Scientist: What surface does this minibinder cover on its target, the 3-hydroxydecanoyl-[ACP] dehydratase from Burkholderiaceae?

The target sequence is: MDLDQAIKQCAETLPPIDELLPHRGTMKLLDSVISFDRLSVCVSAQVNSDAWYADDDGAMPNWIGIELMAQAIGVHVSLLTGCEGGVARPGVLLGTQQYEASVNAFAAHTRLHINAKQVLRSAAGHGAYDCAISNDAGACLAHAIVKVYQPDDFRAFMQGV

The starting binder, 63 residues long, is: SWKKKLTKEEKELVKEYKDRLKELLEYFRSGKIDKDTPKELRDYYKLYDEFDKYMLELWRKYN

Co-folded model of the target and the binder:
Amino acid sequence: MDLDQAIKQCAETLPPIDELLPHRGTMKLLDSVISFDRLSVCVSAQVNSDAWYADDDGAMPNWIGIELMAQAIGVHVSLLTGCEGGVARPGVLLGTQQYEASVNAFAAHTRLHINAKQVLRSAAGHGAYDCAISNDAGACLAHAIVKVYQPDDFRAFMQGV
Amino acid sequence: SWKKKLTKEEKELVKEYKDRLKELLEYFRSGKIDKDTPKELRDYYKLYDEFDKYMLELWRKYN
């Protein structure tokens, strides 16, 4: 079975988000996978007025959007790895380029959609995703190019060796 | 809300974690990639893991 066919089959039965991200108790910000293909993923997140990030209005401050995008990319990497039958190779966020938000905070109870589309991948494991956060009305609330790296040896990278 | 049940000390530590996380995410917003980036990444993931564990501990204590 080739990769395109495997991805198409995986997209028909989407696993729960809890299986796709590392253990991150209440800091797991995403609710579910909406869709994915070889280059992109769409995930959802509900702004929870009782969450650790919530301001006095119950809203999510816009700087959290960077983490939403990072977790969305992590989901995409996990989905692709699972479809290939390989062992998960964790990726790391390197930074964002041009993170811009049109709102100071995402309003309480808003259902957010985070779209991440891979626009660059090098043989050395560097990548870039074009990411956007939108609401149910389709309005774009935040956008960034997110740079990522998938090291050959994640534990050595995290230990500085 | 379980957040209202937190002690003063617990609220202060949650705030400290939140402020530190904001600083690290703002660093990554700058787009810098230099010799210090691997260390900043390690600090970020370590902080996020510690914060996640602490928030889970608090949730279990009050729920």

Colleague: Its two helices lie across exposed strands, neighbouring helices and loops, a surface that mixes hydrophobic side chains with accessible backbone and an acidic spot. The structures and outcomes here all come from computational prediction, with no binding measurements behind them.

Scientist: What happens with lysine in place of Tyr48, in the binder's second helix?

Colleague: The tyrosine rests against target Arg24, Met27 and Glu67, and hydrogen-bonds to Glu67, Gln71 and the Met27 backbone. The predicted effect is neutral, so the starting design remains the incumbent, our best so far. Lysine still touches Met27 and forms a salt bridge with Glu67, which may just offset the lost ring and hydrogen bonds.

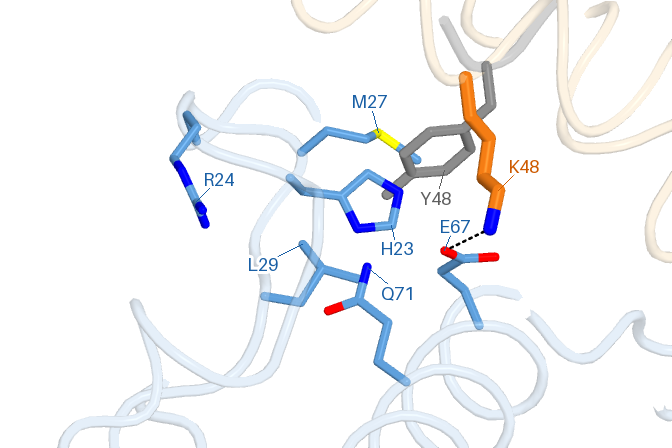
Lysine (orange) in place of binder Tyr48 (gray), with target residues including Met27, Glu67 and Gln71 in blue. In every panel, a dashed line is a polar contact in that particular model; only those that persist from model to model count as bonds in the text.

Scientist: And isoleucine in place of Glu40, on the same helix?

Colleague: The glutamate has no stable contact with the target. This substitution is expected to help, and the mutant becomes the incumbent. Isoleucine makes no lasting contact either. Binder Arg42 reaches target Gly160 and binder Tyr48 loses its hydrogen bond to target Glu67, but these shifts don't explain the gain.

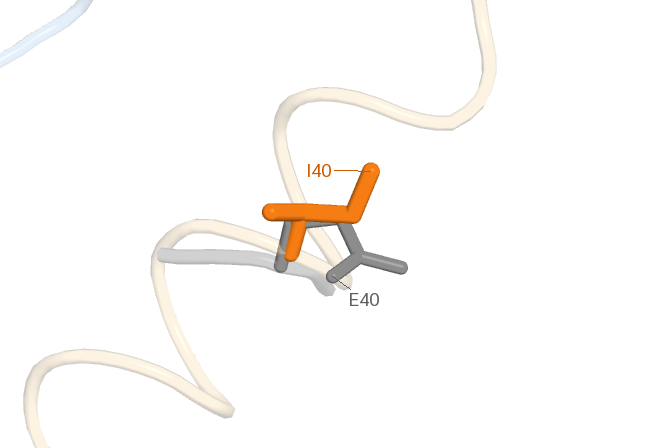
Isoleucine in place of binder Glu40, with no target residue close enough to draw.

Scientist: What about alanine in place of Lys22, in the first helix?

Colleague: That lysine lies against target Trp63. The predicted effect is negative, so lysine stays. Alanine still touches the tryptophan, but a methyl group probably covers the ring less well than lysine's long hydrocarbon stem.

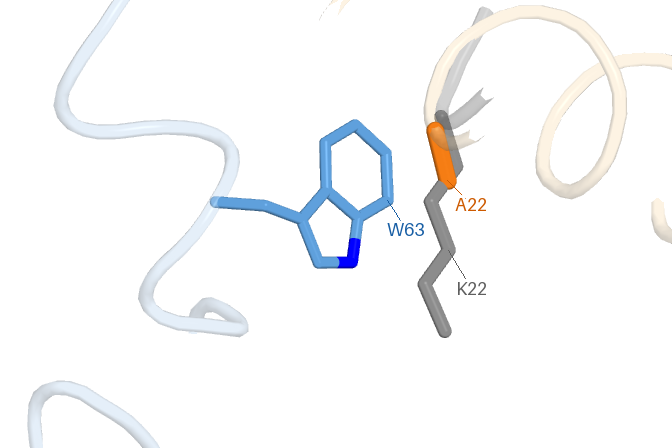
Alanine in place of binder Lys22, beside target Trp63.

Scientist: How does asparagine in place of Tyr44 fare?

Colleague: From the second helix, this tyrosine hydrogen-bonds to target Glu67. Replacing it is expected to hurt, and the incumbent stands. Asparagine, presumably too short, finds no steady partner, while neighbouring binder Tyr45 loses contact with target Val92 and the Leu93 backbone.

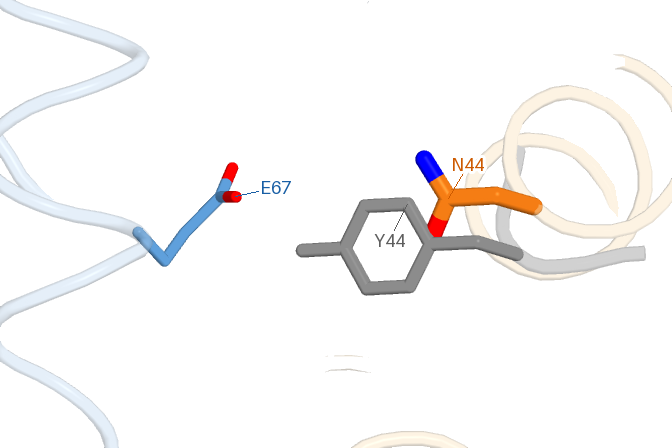
Asparagine in place of binder Tyr44, with target Glu67.

Scientist: Suppose the binder has methionine in place of Asp52?

Colleague: This second-helix aspartate meets a target loop, touching Met27 and hydrogen-bonding to the Gly25 backbone. The prediction is negative, so aspartate remains. Methionine lies against target Trp52 instead, suggesting that a new hydrophobic contact doesn't repay leaving the loop.

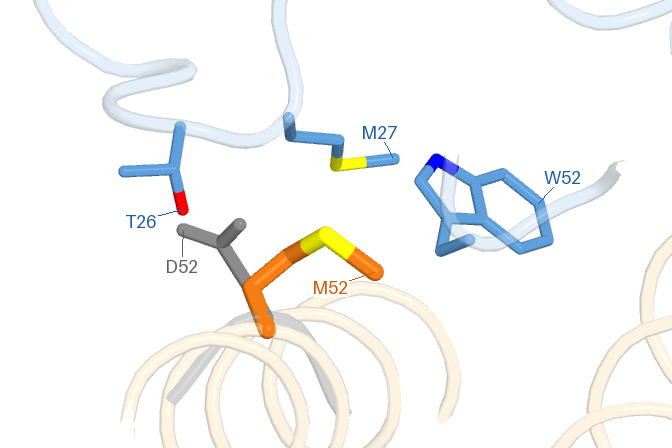
Methionine in place of binder Asp52, with the old binder laid onto the new pose, near target Thr26, Met27 and Trp52.

Scientist: And glycine in place of Asp52?

Colleague: That removes the side chain that meets target Gly25 and Met27. Essentially no change is predicted, and the incumbent is kept. Glycine's own backbone hydrogen-bonds to target Thr26, so a very small residue may let the helix engage the loop another way.

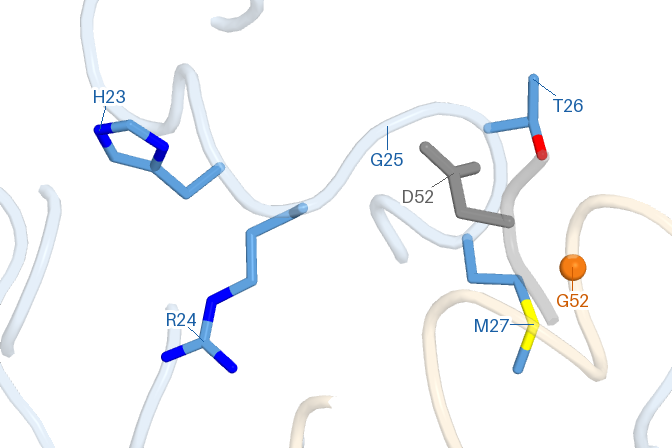
Glycine in place of binder Asp52, beside target residues His23 through Met27.

Scientist: With Ile40 in the binder, what does lysine in place of Tyr48 do?

Colleague: Here the tyrosine touches target His23, Met27 and Glu67, and hydrogen-bonds to Gln71 and the Met27 backbone. The predicted effect is positive, and Lys48 joins the incumbent. Lysine touches His23, Met27 and Glu67 too, adding a hydrogen bond to His23 and a salt bridge with Glu67. The same substitution is neutral in the starting design; it may pay here because the tyrosine has already lost its hydrogen bond to Glu67.

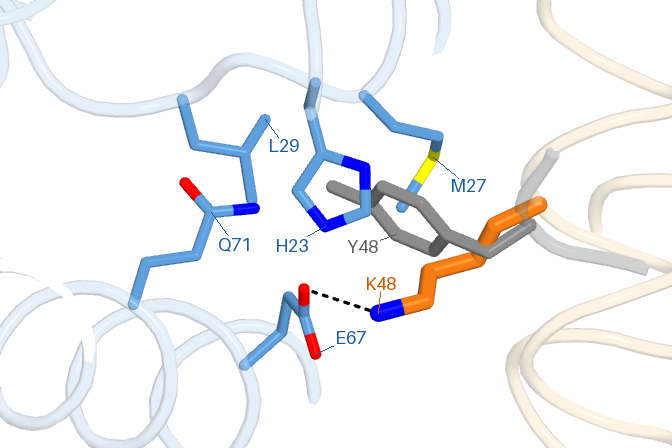
Lysine in place of binder Tyr48, with target residues including His23, Met27 and Glu67.

Scientist: What about phenylalanine in place of Leu25?

Colleague: This first-helix leucine nestles against Trp63, Ile66 and Glu67 on a target helix. The substitution is expected to hurt and is set aside. Phenylalanine meets the same residues, but binder Arg29 and Tyr44 no longer sit closely against target Ile66 and Glu67, respectively. The larger ring may crowd its neighbours.

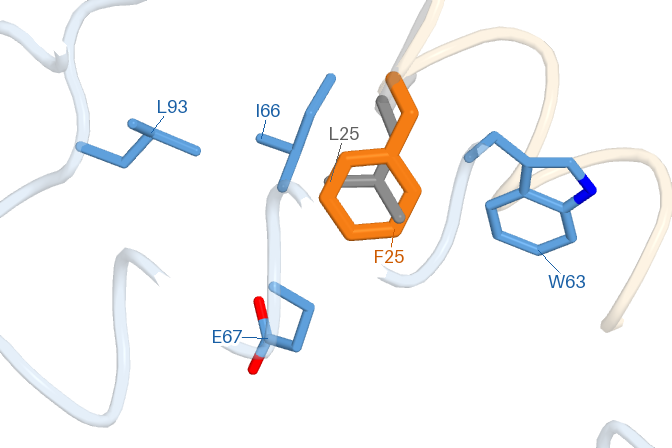
Phenylalanine in place of binder Leu25, with target Trp63, Ile66, Glu67 and Leu93.

Scientist: And tryptophan in place of Lys18, on that same binder helix?

Colleague: In the incumbent, the lysine leans on target Trp52. The predicted effect is strongly negative, so lysine stays. Tryptophan spreads across target Thr26, Trp52, Tyr53, Trp63 and Ile64, which alone doesn't explain the drop. Perhaps the rigid ring fits awkwardly, or the lost charge matters.

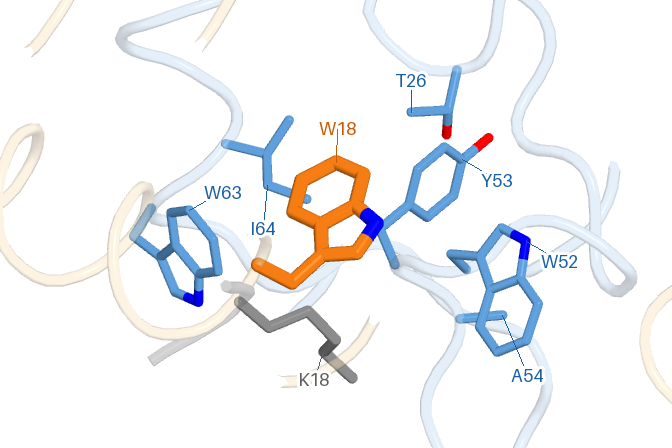
Tryptophan in place of binder Lys18, with target residues including Trp52, Tyr53 and Trp63.

Scientist: What does threonine in place of Leu41 do?

Colleague: The leucine, early in the second helix, contacts target Leu94 and Phe157. This is expected to help a great deal, and the mutant becomes the incumbent. Threonine keeps Phe157, adds target Val92 and hydrogen-bonds to the Leu93 backbone. Binder Ile33, Thr37 and Pro38 now reach target Lys147, Leu94 and Phe157, respectively, so the new shape may let this whole region settle closer.

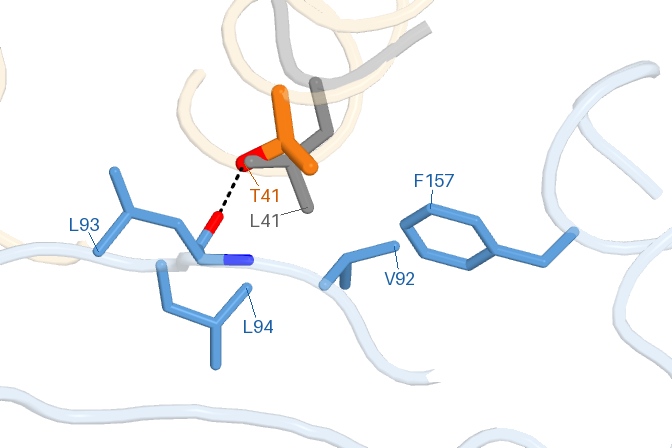
Threonine in place of binder Leu41, with target Val92, Leu93, Leu94 and Phe157.

Scientist: How about valine in place of Met55?

Colleague: Farther along that binder helix, the methionine touches target Thr26. The prediction is about level, leaving the incumbent unchanged. Valine touches Thr26 as well, so this contact apparently doesn't need a long side chain.

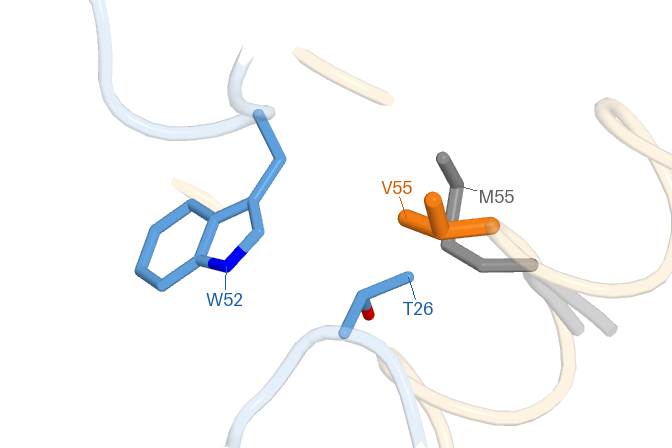
Valine in place of binder Met55, with target Thr26 and Trp52.

Scientist: And glutamine in place of Phe51?

Colleague: That second-helix ring sits against target Thr26, Met27 and Trp52. A negative effect is predicted, and phenylalanine is retained. Glutamine keeps only Met27 of these, probably because a flexible polar side chain cannot cover the patch as a broad aromatic ring does.

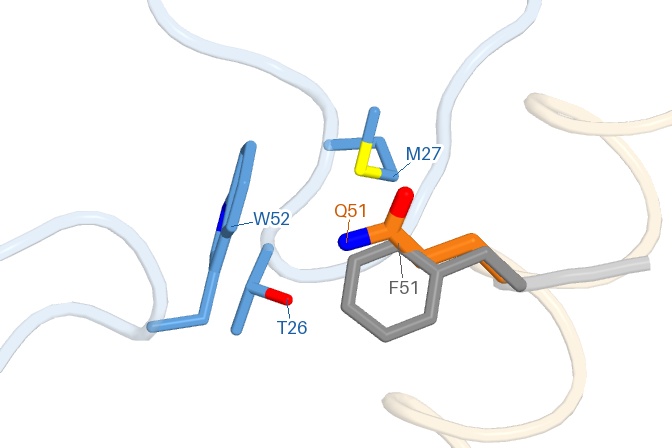
Glutamine in place of binder Phe51, with target Thr26, Met27 and Trp52.

Scientist: What follows from arginine in place of Lys11?

Colleague: This first-helix lysine has no regular partner on the target. The predicted effect is neutral, and the substitution isn't carried forward. Arginine has none either, as seems reasonable for an exchange that preserves charge outside the interface.

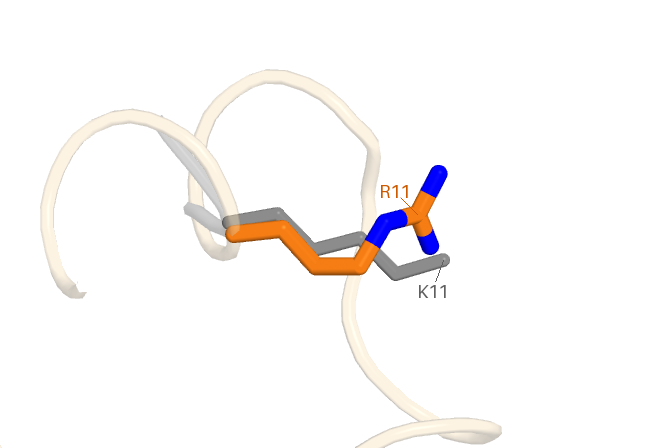
Arginine in place of binder Lys11, with no target residue near enough to show.

Scientist: What about isoleucine in place of Asp52?

Colleague: The aspartate now hydrogen-bonds to the backbone of target Thr26 and Met27 and rests against Met27. Isoleucine is expected to hurt badly, so the incumbent holds. It keeps the Met27 contact but neither hydrogen bond. Since glycine is tolerated and methionine is not, the likely trouble is hydrophobic bulk against a polar backbone.

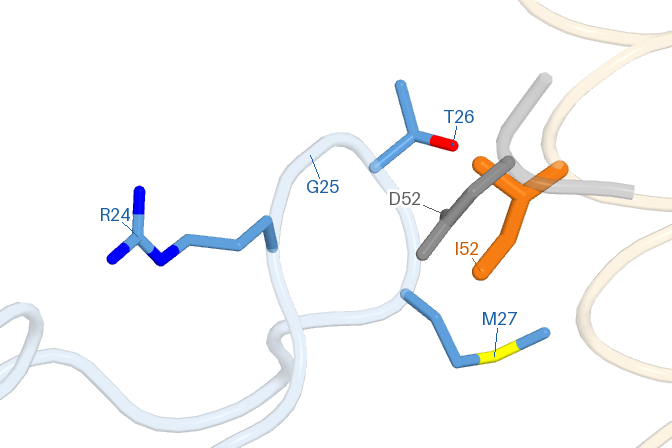
Isoleucine in place of binder Asp52, beside target residues Arg24 through Met27.

Scientist: And valine in place of Phe28, near the end of the first helix?

Colleague: The ring covers target strand residues Leu93, Leu94 and Gly95, while its backbone hydrogen-bonds with Thr96. The predicted effect is large and negative, so phenylalanine stays. Valine preserves the hydrogen bonds but loses Leu94. Glycine leaves a strand's surface open, and valine is probably too small to fill the space above Gly95.

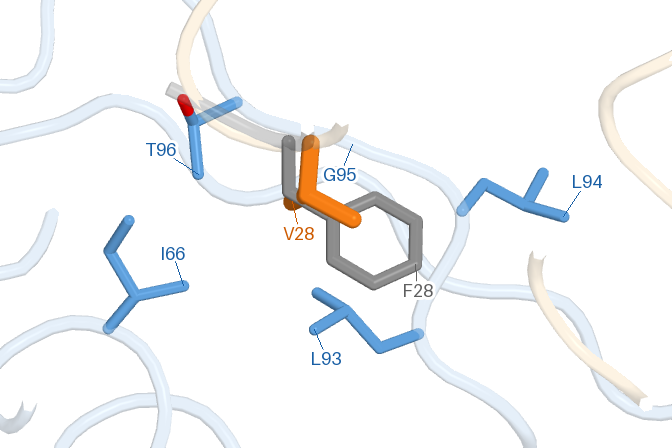
Valine in place of binder Phe28, with target Ile66 and Leu93 through Thr96.

Scientist: How does serine in place of Asp52 compare?

Colleague: Again the aspartate's hydrogen bonds to target Thr26 and Met27 are at stake. The mutant is predicted to do about as well as the incumbent, which remains. Serine only grazes target Arg24, Thr26 and Met27, supporting the idea that this loop accepts small residues even without firm contacts.

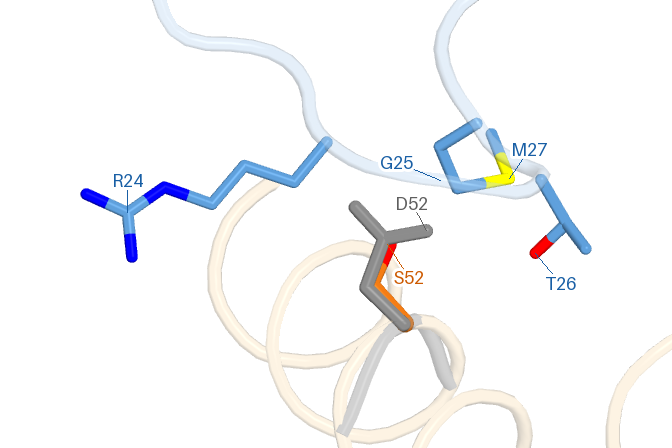
Serine in place of binder Asp52, beside target residues Arg24 through Met27.

Scientist: What of serine in place of Gly31, in the loop between the binder's helices?

Colleague: The glycine shares a backbone hydrogen bond with target Thr96. Serine is expected neither to help nor to hurt, so glycine is kept. It merely brushes target Leu94, Gly95 and Thr96, but a new backbone hydrogen bond between binder Arg29 and target Tyr99 may compensate.

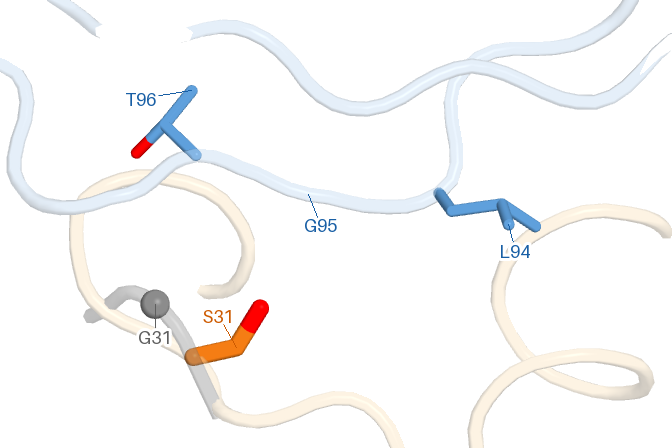
Serine in place of binder Gly31, with target Leu94, Gly95 and Thr96.

Scientist: And valine in place of Thr41?

Colleague: The threonine touches target Val92 and Phe157 and hydrogen-bonds to the Leu93 backbone. No appreciable effect is predicted, and threonine stays. Valine, similar in shape, keeps Val92 and Phe157 and trades the hydrogen bond for contact with target Leu94, so the hydroxyl appears dispensable.

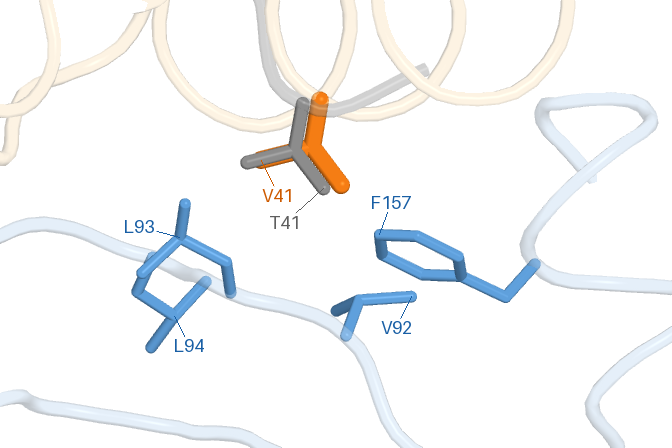
Valine in place of binder Thr41, with target Val92, Leu93, Leu94 and Phe157.

Scientist: What about isoleucine in place of Thr41?

Colleague: The same contacts with target Val92, Leu93 and Phe157 are involved. The predicted effect is neutral, and the incumbent stands. Isoleucine meets target Val92, Leu94 and Phe157. Threonine, valine and isoleucine all branch at the beta carbon, next to the backbone, whereas leucine branches farther out, so shape probably matters more here than size or polarity.

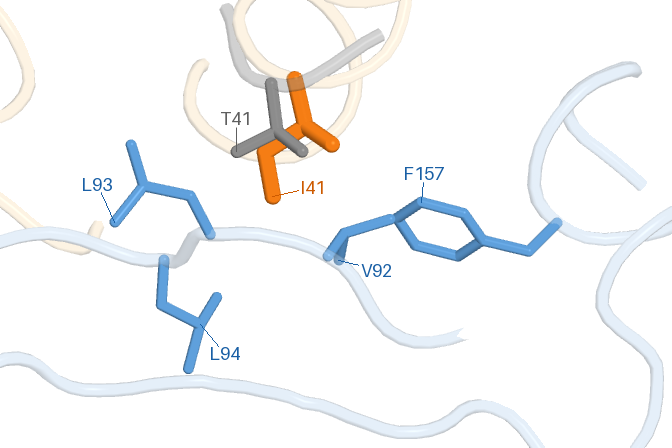
Isoleucine in place of binder Thr41, with target Val92, Leu93, Leu94 and Phe157.

Scientist: Which design comes out best overall?

Colleague: The one with isoleucine in place of Glu40, threonine in place of Leu41 and lysine in place of Tyr48. Relative to the start, the combined predicted effect is strongly positive, and the interface is modelled with confidence.

Its sequence is: SWKKKLTKEEKELVKEYKDRLKELLEYFRSGKIDKDTPKITRDYYKLKDEFDKYMLELWRKYN

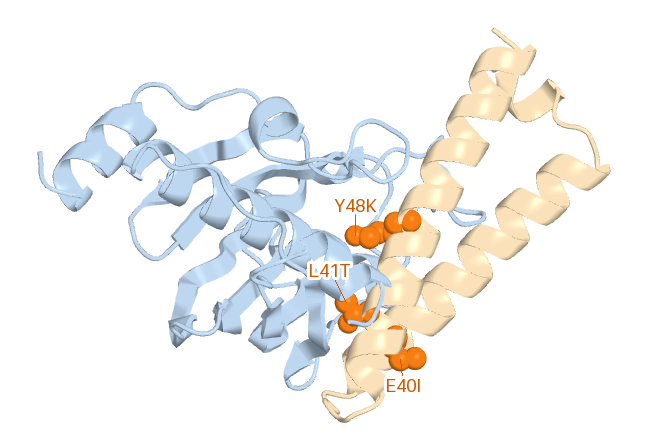
The whole final complex, with the target pale blue, the binder pale orange and the substituted side chains Ile40, Thr41 and Lys48 as orange spheres.

Scientist: So what does this target want from a binder?

Colleague: Along the target strand from Val92 to Thr96, the predictions favor an aromatic ring at binder position 28 and a beta-branched residue at 41. Around target Glu67, they favor Tyr44's long reach and Lys48's positive charge, although that lysine helps only in the design carrying Ile40, whose own benefit is unexplained. Over target Trp52 and Trp63, they favor the long stems of binder Lys18 and Lys22, with hydrophobic Leu25 and Phe51. Facing the target loop around Thr26, binder position 52 suits aspartate or something small, while positions 11, 31 and 55 tolerate the modest substitutions tried.

The predictions argue against hydrophobic bulk at binder position 52, tryptophan at 18 and phenylalanine at 25, and against shortening Lys22 or giving up the rings at 28, 44 and 51. They appear to favor a side chain that fits its patch over one that simply touches more of the target.